# Antibody variants against a Litoreibacter monooxygenase

The target, antibiotic biosynthesis monooxygenase from Litoreibacter: MTINTGPQVAEIVTFTLKDGTDQSAFLATLRATQSWVDGMPGFLGRQVTRGADGRWTDNILWANAACAKAAQDSFGRQTFAPDMGEALNHETLEMRHETVFMAAP

The starting antibody Fv, with its heavy chain (HC) and light chain (LC) each numbered sequentially: VH: EVQLVQSGAEVKKPGESLKISCKGSGYTFTDYYIGWVRQMPGKGLEWMGDINPGNSETYYSEKFKVQVTISADKSISTAYLQWSSLKASDTAMYYCARDYLGGGWNLGYWGQGTLVTVSS VL: DIVMTQTPLSLSVTPGQPASISCRSSQSLKDLAGKNQLHWYLQKPGQSPQLLIYEASNRAEGVPDRFSGSGSGTDFTLKISRVEAEDVGVYYCMQGLFSPATFGQGTKVEIK

All structures and effects on binding described here came from prediction, not laboratory measurement.

## Round 1: HC p.Asp50Tyr + HC p.Gly104Glu

HC Asp50 in CDR-H2 formed a salt bridge with target Arg77, which HC Gly104 in CDR-H3 only grazed. Changing them to tyrosine and glutamate made the binder, by prediction, far inferior to the starting design, which remained the running best. No reliable pose emerged. Losing the charge partner of Arg77 was a plausible cause, although the two mutations could not be separated.

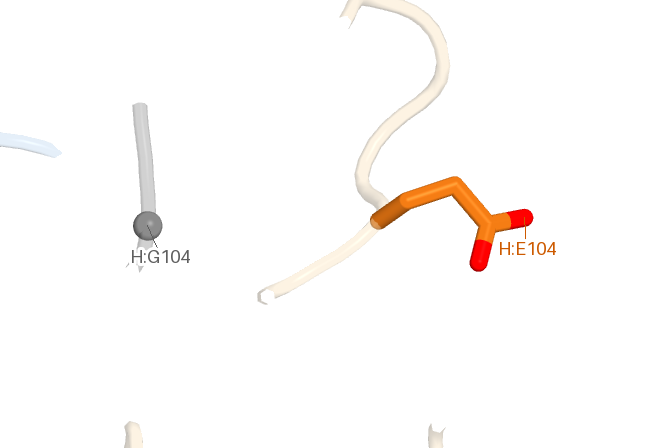
HC p.Gly104Glu on the earlier design's pose, with the old side chain gray and the new one orange; target residues, blue in other close-ups, are too distant to appear. These views use one predicted model apiece and draw its polar contacts as dashes; the text goes by what most predictions agree on, which may be fewer bonds.

## Round 2: HC p.Tyr33Arg + LC p.Lys30His

HC Tyr33 in CDR-H1 lay against target Arg77, while LC Lys30 in CDR-L1 met target His90 through packing and a backbone hydrogen bond. With arginine and histidine in their places, binding was expected to be poorer, and the pair was dropped. The variant could not be placed with confidence, but the new arginine may have repelled target Arg77.

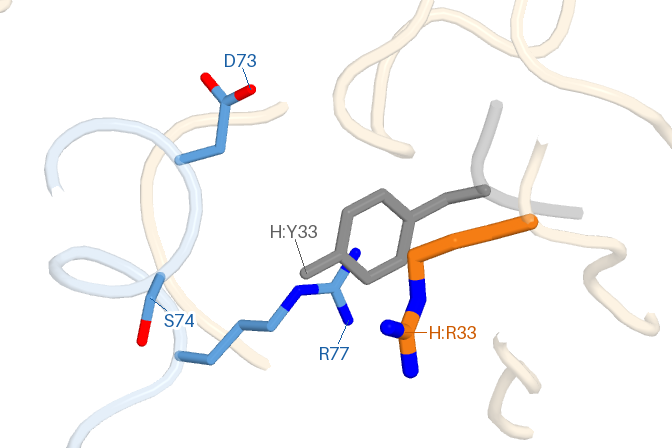
HC p.Tyr33Arg with target Asp73, Ser74 and Arg77.

## Round 3: HC p.Tyr59Leu + LC p.Ser99Thr

HC Tyr59 in CDR-H2 and LC Ser99 in CDR-L3 both rested on target Arg77, and the serine shared a backbone-to-backbone hydrogen bond with target Gly76. The computed verdict on leucine and threonine was greatly reduced binding, so neither was kept. The pose was uncertain. Loss of a flat ring or crowding by the branched threonine might have spoiled the fit around Arg77.

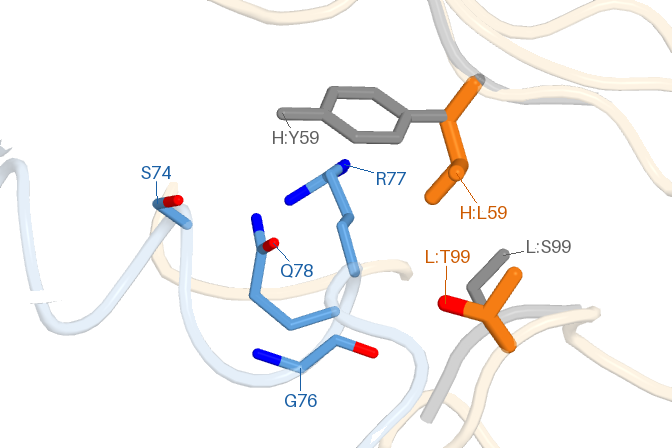
HC p.Tyr59Leu + LC p.Ser99Thr on the earlier design's pose, with target Ser74, Gly76, Arg77 and Gln78.

## Round 4: LC p.Leu97Val + LC p.Ser99Ala

Two CDR-L3 side chains were shortened: LC Leu97, which brushed target Gly76, and LC Ser99, which contacted target Gly76 and Arg77. The modelled interface was more stable, and this variant became the running best.

Valine and alanine kept those contacts, while HC Gly103 lost its backbone hydrogen bond to target Arg77. The contacts did not explain the gain, and neither mutation could be credited alone.

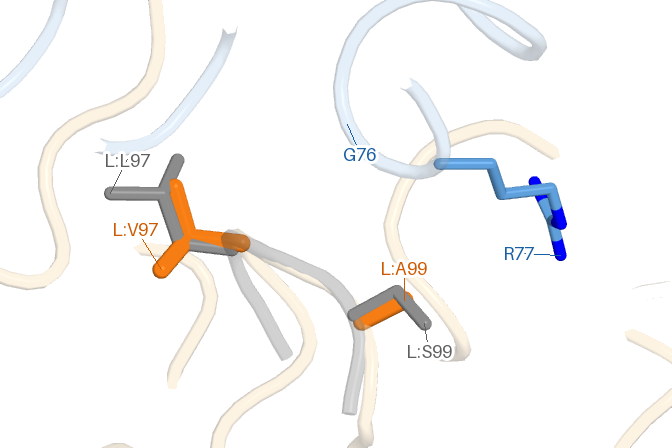
LC p.Leu97Val + LC p.Ser99Ala with target Gly76 and Arg77.

## Round 5: LC p.Phe98Met

LC Phe98 in CDR-L3 covered a helical patch of the target at Ala81, Pro82 and Gly85. The binder with methionine was predicted to underperform the running best and was set aside. Methionine touched target Gly76, Ala81 and Pro82, but a flexible chain probably suited these small residues less well than a rigid aromatic face.

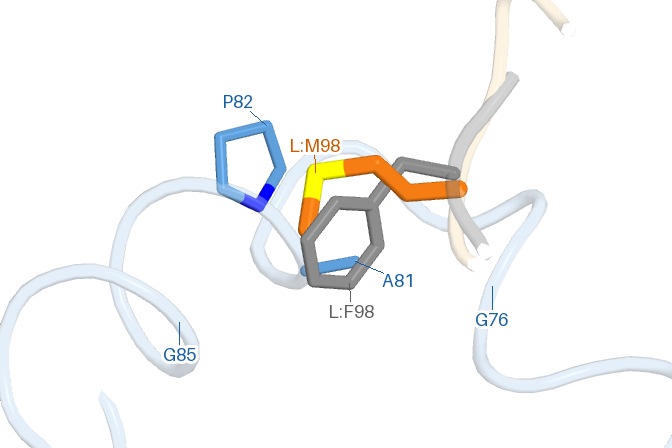
LC p.Phe98Met with target Gly76, Ala81, Pro82 and Gly85.

## Round 6: HC p.Gly104Gln + LC p.Lys30His

In the running best, HC Gly104 had no consistent target contact, and LC Lys30 leaned on target His90. Glutamine and histidine made predicted binding stronger, and both were carried forward.

LC His30 added a hydrogen bond to the packing on target His90, and HC Gln104 just reached target Gln72. HC Gly103 regained its bond to target Arg77, while HC Trp105 left target Gly76. The histidine's bond may have helped, though it was not tested alone. Its presence here suggested that HC Arg33 had been the liability in round 2.

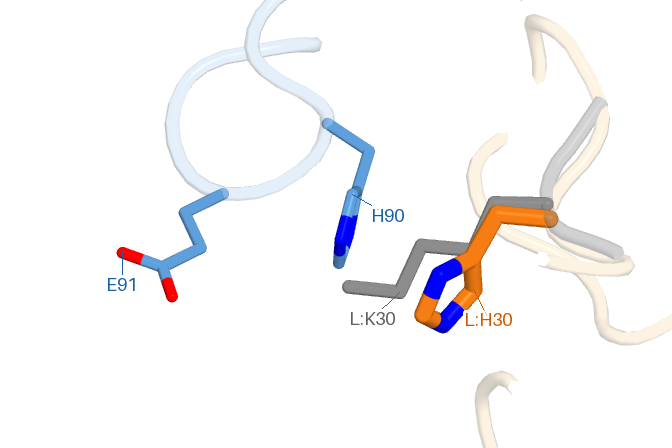
LC p.Lys30His with target His90 and Glu91.

## Round 7: HC p.Tyr33Ser + LC p.Leu32Thr

HC Tyr33 flanked target Arg77, and LC Leu32 in CDR-L1 sat against target Phe75. Serine and threonine were predicted to leave the binder far inferior to the running best, which stood. No dependable pose was found, but these small polar residues presumably gave up useful packing surface.

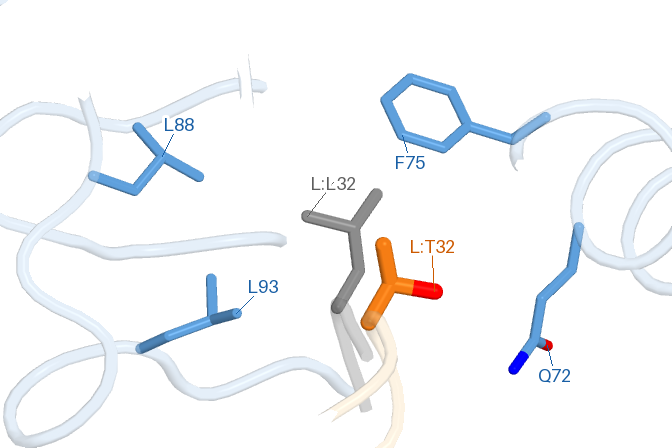
LC p.Leu32Thr with target Gln72, Phe75, Leu88 and Leu93.

## Round 8: LC p.Ala99Trp

LC Ala99 bonded through its backbone to target Gly76 and touched target Arg77. With tryptophan there, binding was expected to be much poorer, so alanine stayed. Both contacts survived and thus offered no explanation. Together with rounds 3 and 4, the result suggested little room for bulk at this position.

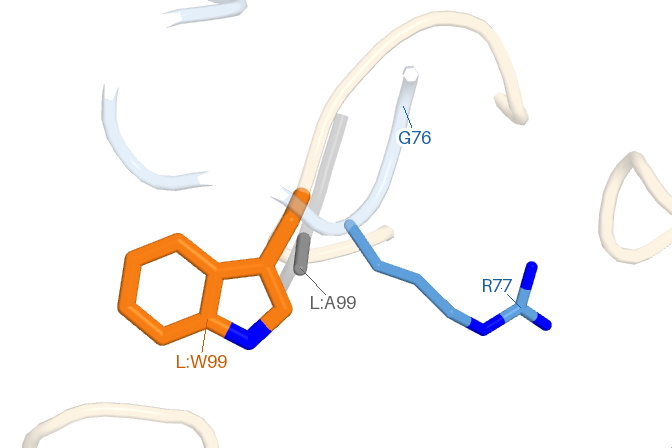
LC p.Ala99Trp with target Gly76 and Arg77.

## Round 9: HC p.Gly103Met + LC p.Ala33Pro

The backbone of HC Gly103 in CDR-H3 bonded to target Arg77, while LC Ala33 in CDR-L1 skimmed target Gln72 and Met95. The predicted verdict on methionine and proline was sharply reduced binding, and both were discarded.

Proline packed against those two target residues, and HC Trp105 returned to target Gly76, but HC Met103 made no lasting contact. The lost bond, or proline's constraint on its loop, may have outweighed the added packing.

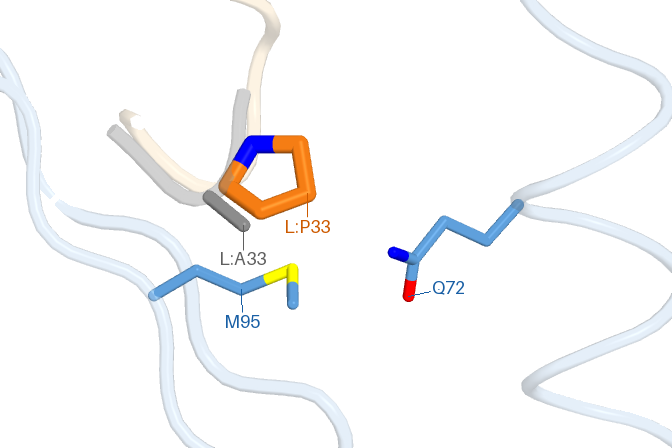
LC p.Ala33Pro with target Gln72 and Met95.

## Round 10: HC p.Gly103Pro + HC p.Trp105Met

Both original CDR-H3 residues engaged target Arg77, Gly103 by its backbone and Trp105 by packing. After the change to proline and methionine, the modelled interface was less stable, and the running best held. Methionine still touched Arg77, whereas proline lost the hydrogen bond and lay against target Asp73. Either that loss or removal of the broad indole ring could have been responsible.

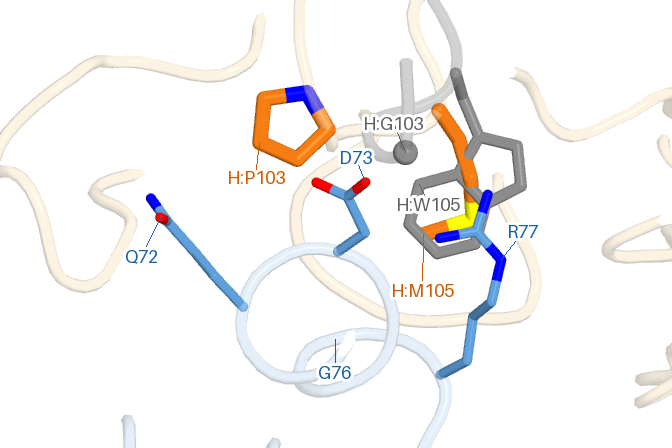
HC p.Gly103Pro + HC p.Trp105Met with target Gln72, Asp73, Gly76 and Arg77.

## Round 11: LC p.Phe98Arg

LC Phe98 now rested on target Ala81 and Pro82. In the prediction, the binder with arginine underperformed the running best and was not retained. Arginine kept both contacts and reached target Gly76, but LC Ala99 no longer packed against target Arg77. As in round 5, this nonpolar patch seemed to prefer a ring.

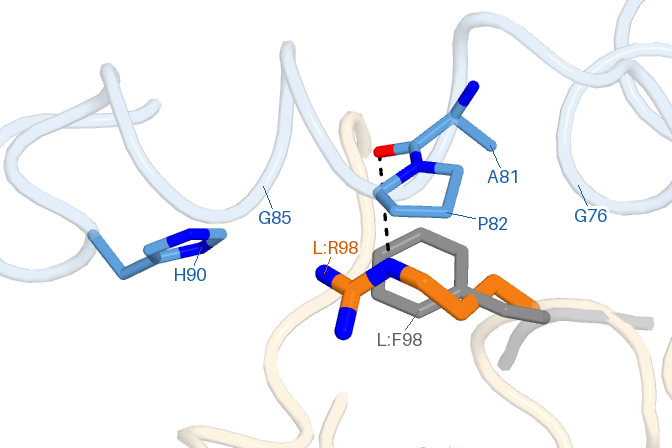
LC p.Phe98Arg with target Gly76, Ala81, Pro82, Gly85 and His90.

## Round 12: HC p.Tyr33Asn + HC p.Gly103His

HC Tyr33 and the backbone of HC Gly103 both held target Arg77. Asparagine and histidine made computed binding far weaker, and neither was adopted. Asparagine scarcely reached Arg77 and histidine found no steady partner, although HC Trp105 gained contact with target Gly76. Loosening two holds on the same arginine probably accounted for the decline.

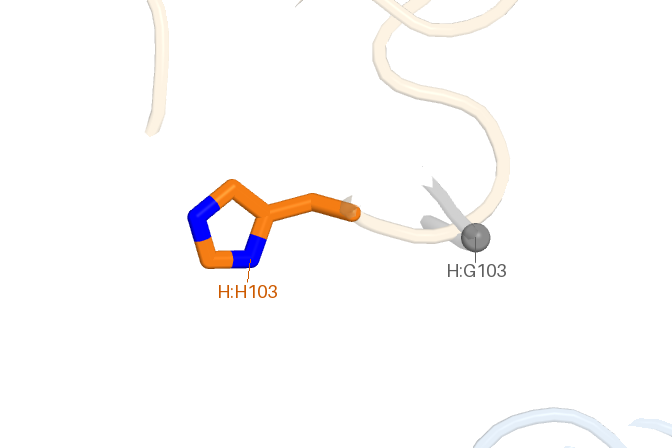
HC p.Gly103His, with the old binder laid onto the new pose and no target residue near enough to draw.

## Round 13: HC p.Tyr59Gly + HC p.Gly102Asp

HC Tyr59 packed against target Arg77 and hydrogen-bonded to target Gln78, while the backbone of HC Gly102 in CDR-H3 bonded to target Lys69. Glycine and aspartate made the modelled binder far inferior to the running best, so both were rejected.

HC Gly59 lacked the tyrosine's contacts, and HC Asp102 brought a negative charge near target Asp73. HC Gly103 also lost its bond to target Arg77, though LC Phe98 picked up target Gly85. Lost contacts and charge repulsion may both have contributed.

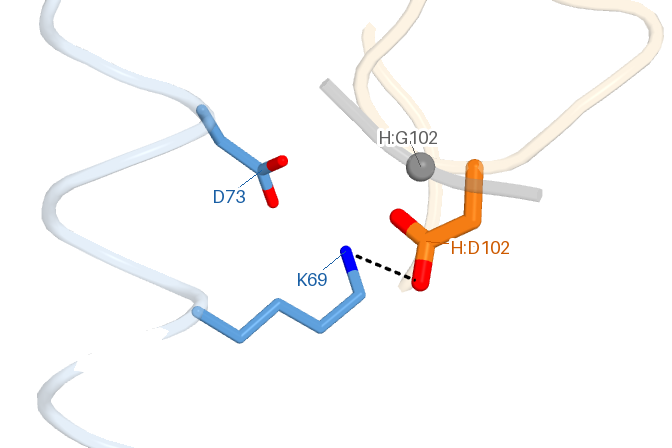
HC p.Gly102Asp with target Lys69 and Asp73.

## Round 14: LC p.Phe98Tyr

This mutation added a hydroxyl to the LC ring lying on target Ala81 and Pro82. Binding was expected to be better, and the variant became the running best. Tyrosine touched the same residues, consistent with an aromatic preference, but no new contact explained its advantage over phenylalanine.

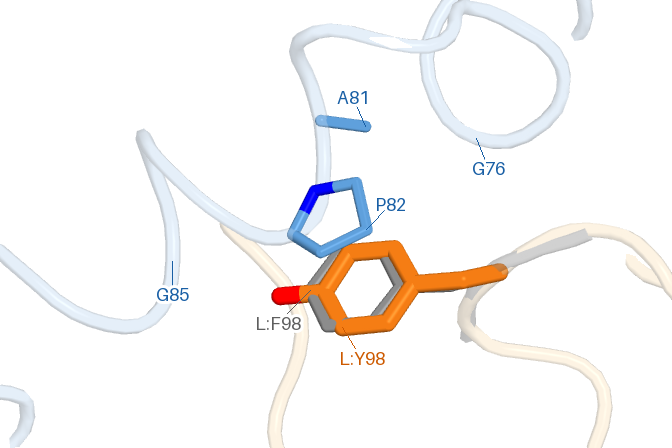
LC p.Phe98Tyr with target Gly76, Ala81, Pro82 and Gly85.

## Round 15: LC p.His30Tyr + LC p.Tyr98Phe

LC His30 packed against and hydrogen-bonded to target His90, and LC Tyr98 covered target Ala81 and Pro82. The computed verdict on tyrosine at 30 and phenylalanine at 98 was roughly unchanged binding, leaving the running best in place.

Both positions kept their packing, but the hydrogen bonds to His90 disappeared. Since undoing round 14 should have carried a cost, LC Tyr30 may have compensated, suggesting that those bonds were dispensable.

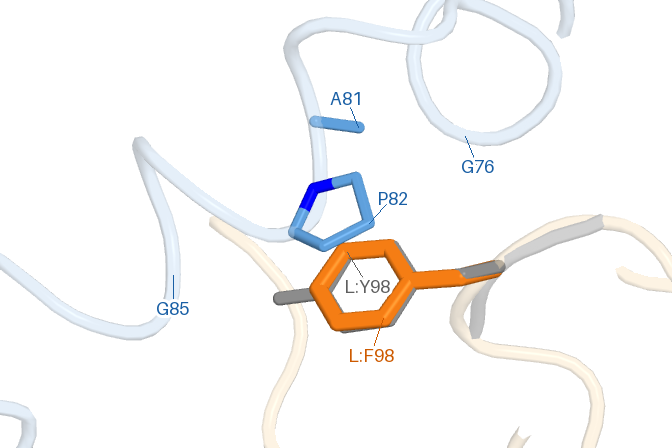
LC p.Tyr98Phe with target Gly76, Ala81, Pro82 and Gly85.

## Round 16: HC p.Gly103Ser + LC p.Ala33Gly

HC Gly103 bonded to target Arg77, and LC Ala33 now packed against target Met95. With serine and glycine, the interface was predicted to be less stable, and the pair was dropped.

Serine only grazed target Asp73 and Arg77, as glycine did target Gln72 and Met95. New contacts from LC Gln27 to target Pro82 and Glu86 apparently failed to offset the lost bond and packing.

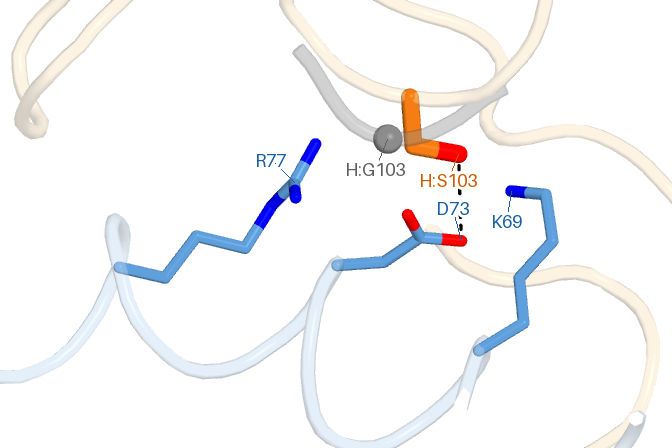
HC p.Gly103Ser with target Lys69, Asp73 and Arg77.

## The final design and the target's preferences

The overall best came from round 14 and carried HC p.Gly104Gln + LC p.Lys30His + LC p.Leu97Val + LC p.Phe98Tyr + LC p.Ser99Ala. It was predicted to bind far better than the start, with a confidently modelled interface.

Its sequence: VH: EVQLVQSGAEVKKPGESLKISCKGSGYTFTDYYIGWVRQMPGKGLEWMGDINPGNSETYYSEKFKVQVTISADKSISTAYLQWSSLKASDTAMYYCARDYLGGQWNLGYWGQGTLVTVSS VL: DIVMTQTPLSLSVTPGQPASISCRSSQSLHDLAGKNQLHWYLQKPGQSPQLLIYEASNRAEGVPDRFSGSGSGTDFTLKISRVEAEDVGVYYCMQGVYAPATFGQGTKVEIK

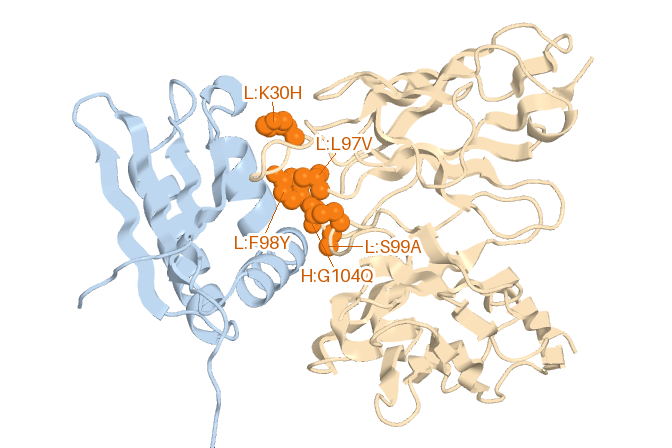
The final complex, with the target pale blue, the binder pale orange and side chains that differ from the start as orange spheres.

Above all, the predictions favored surrounding target Arg77 with an acid at HC 50, aromatic rings at HC 33, 59 and 105, and a small residue at LC 99, whose backbone bonded to target Gly76. They also favored glycines at HC 102 and 103, whose backbones reached target Lys69 and Arg77. The HC preferences were inferred from paired mutations only.

Elsewhere, the favored residues were an aromatic, preferably tyrosine, at LC 98 over target Ala81 and Pro82, and histidine or perhaps tyrosine at LC 30 against target His90. Nonpolar LC Leu32 and Ala33 appeared to suit target Phe75, Leu93 and Met95.

The predictions disfavored bulk at LC 99 and flexible chains at LC 98. Less certainly, they argued against replacing HC Gly103, removing the rings around target Arg77, or placing like charges beside target Arg77 or Asp73.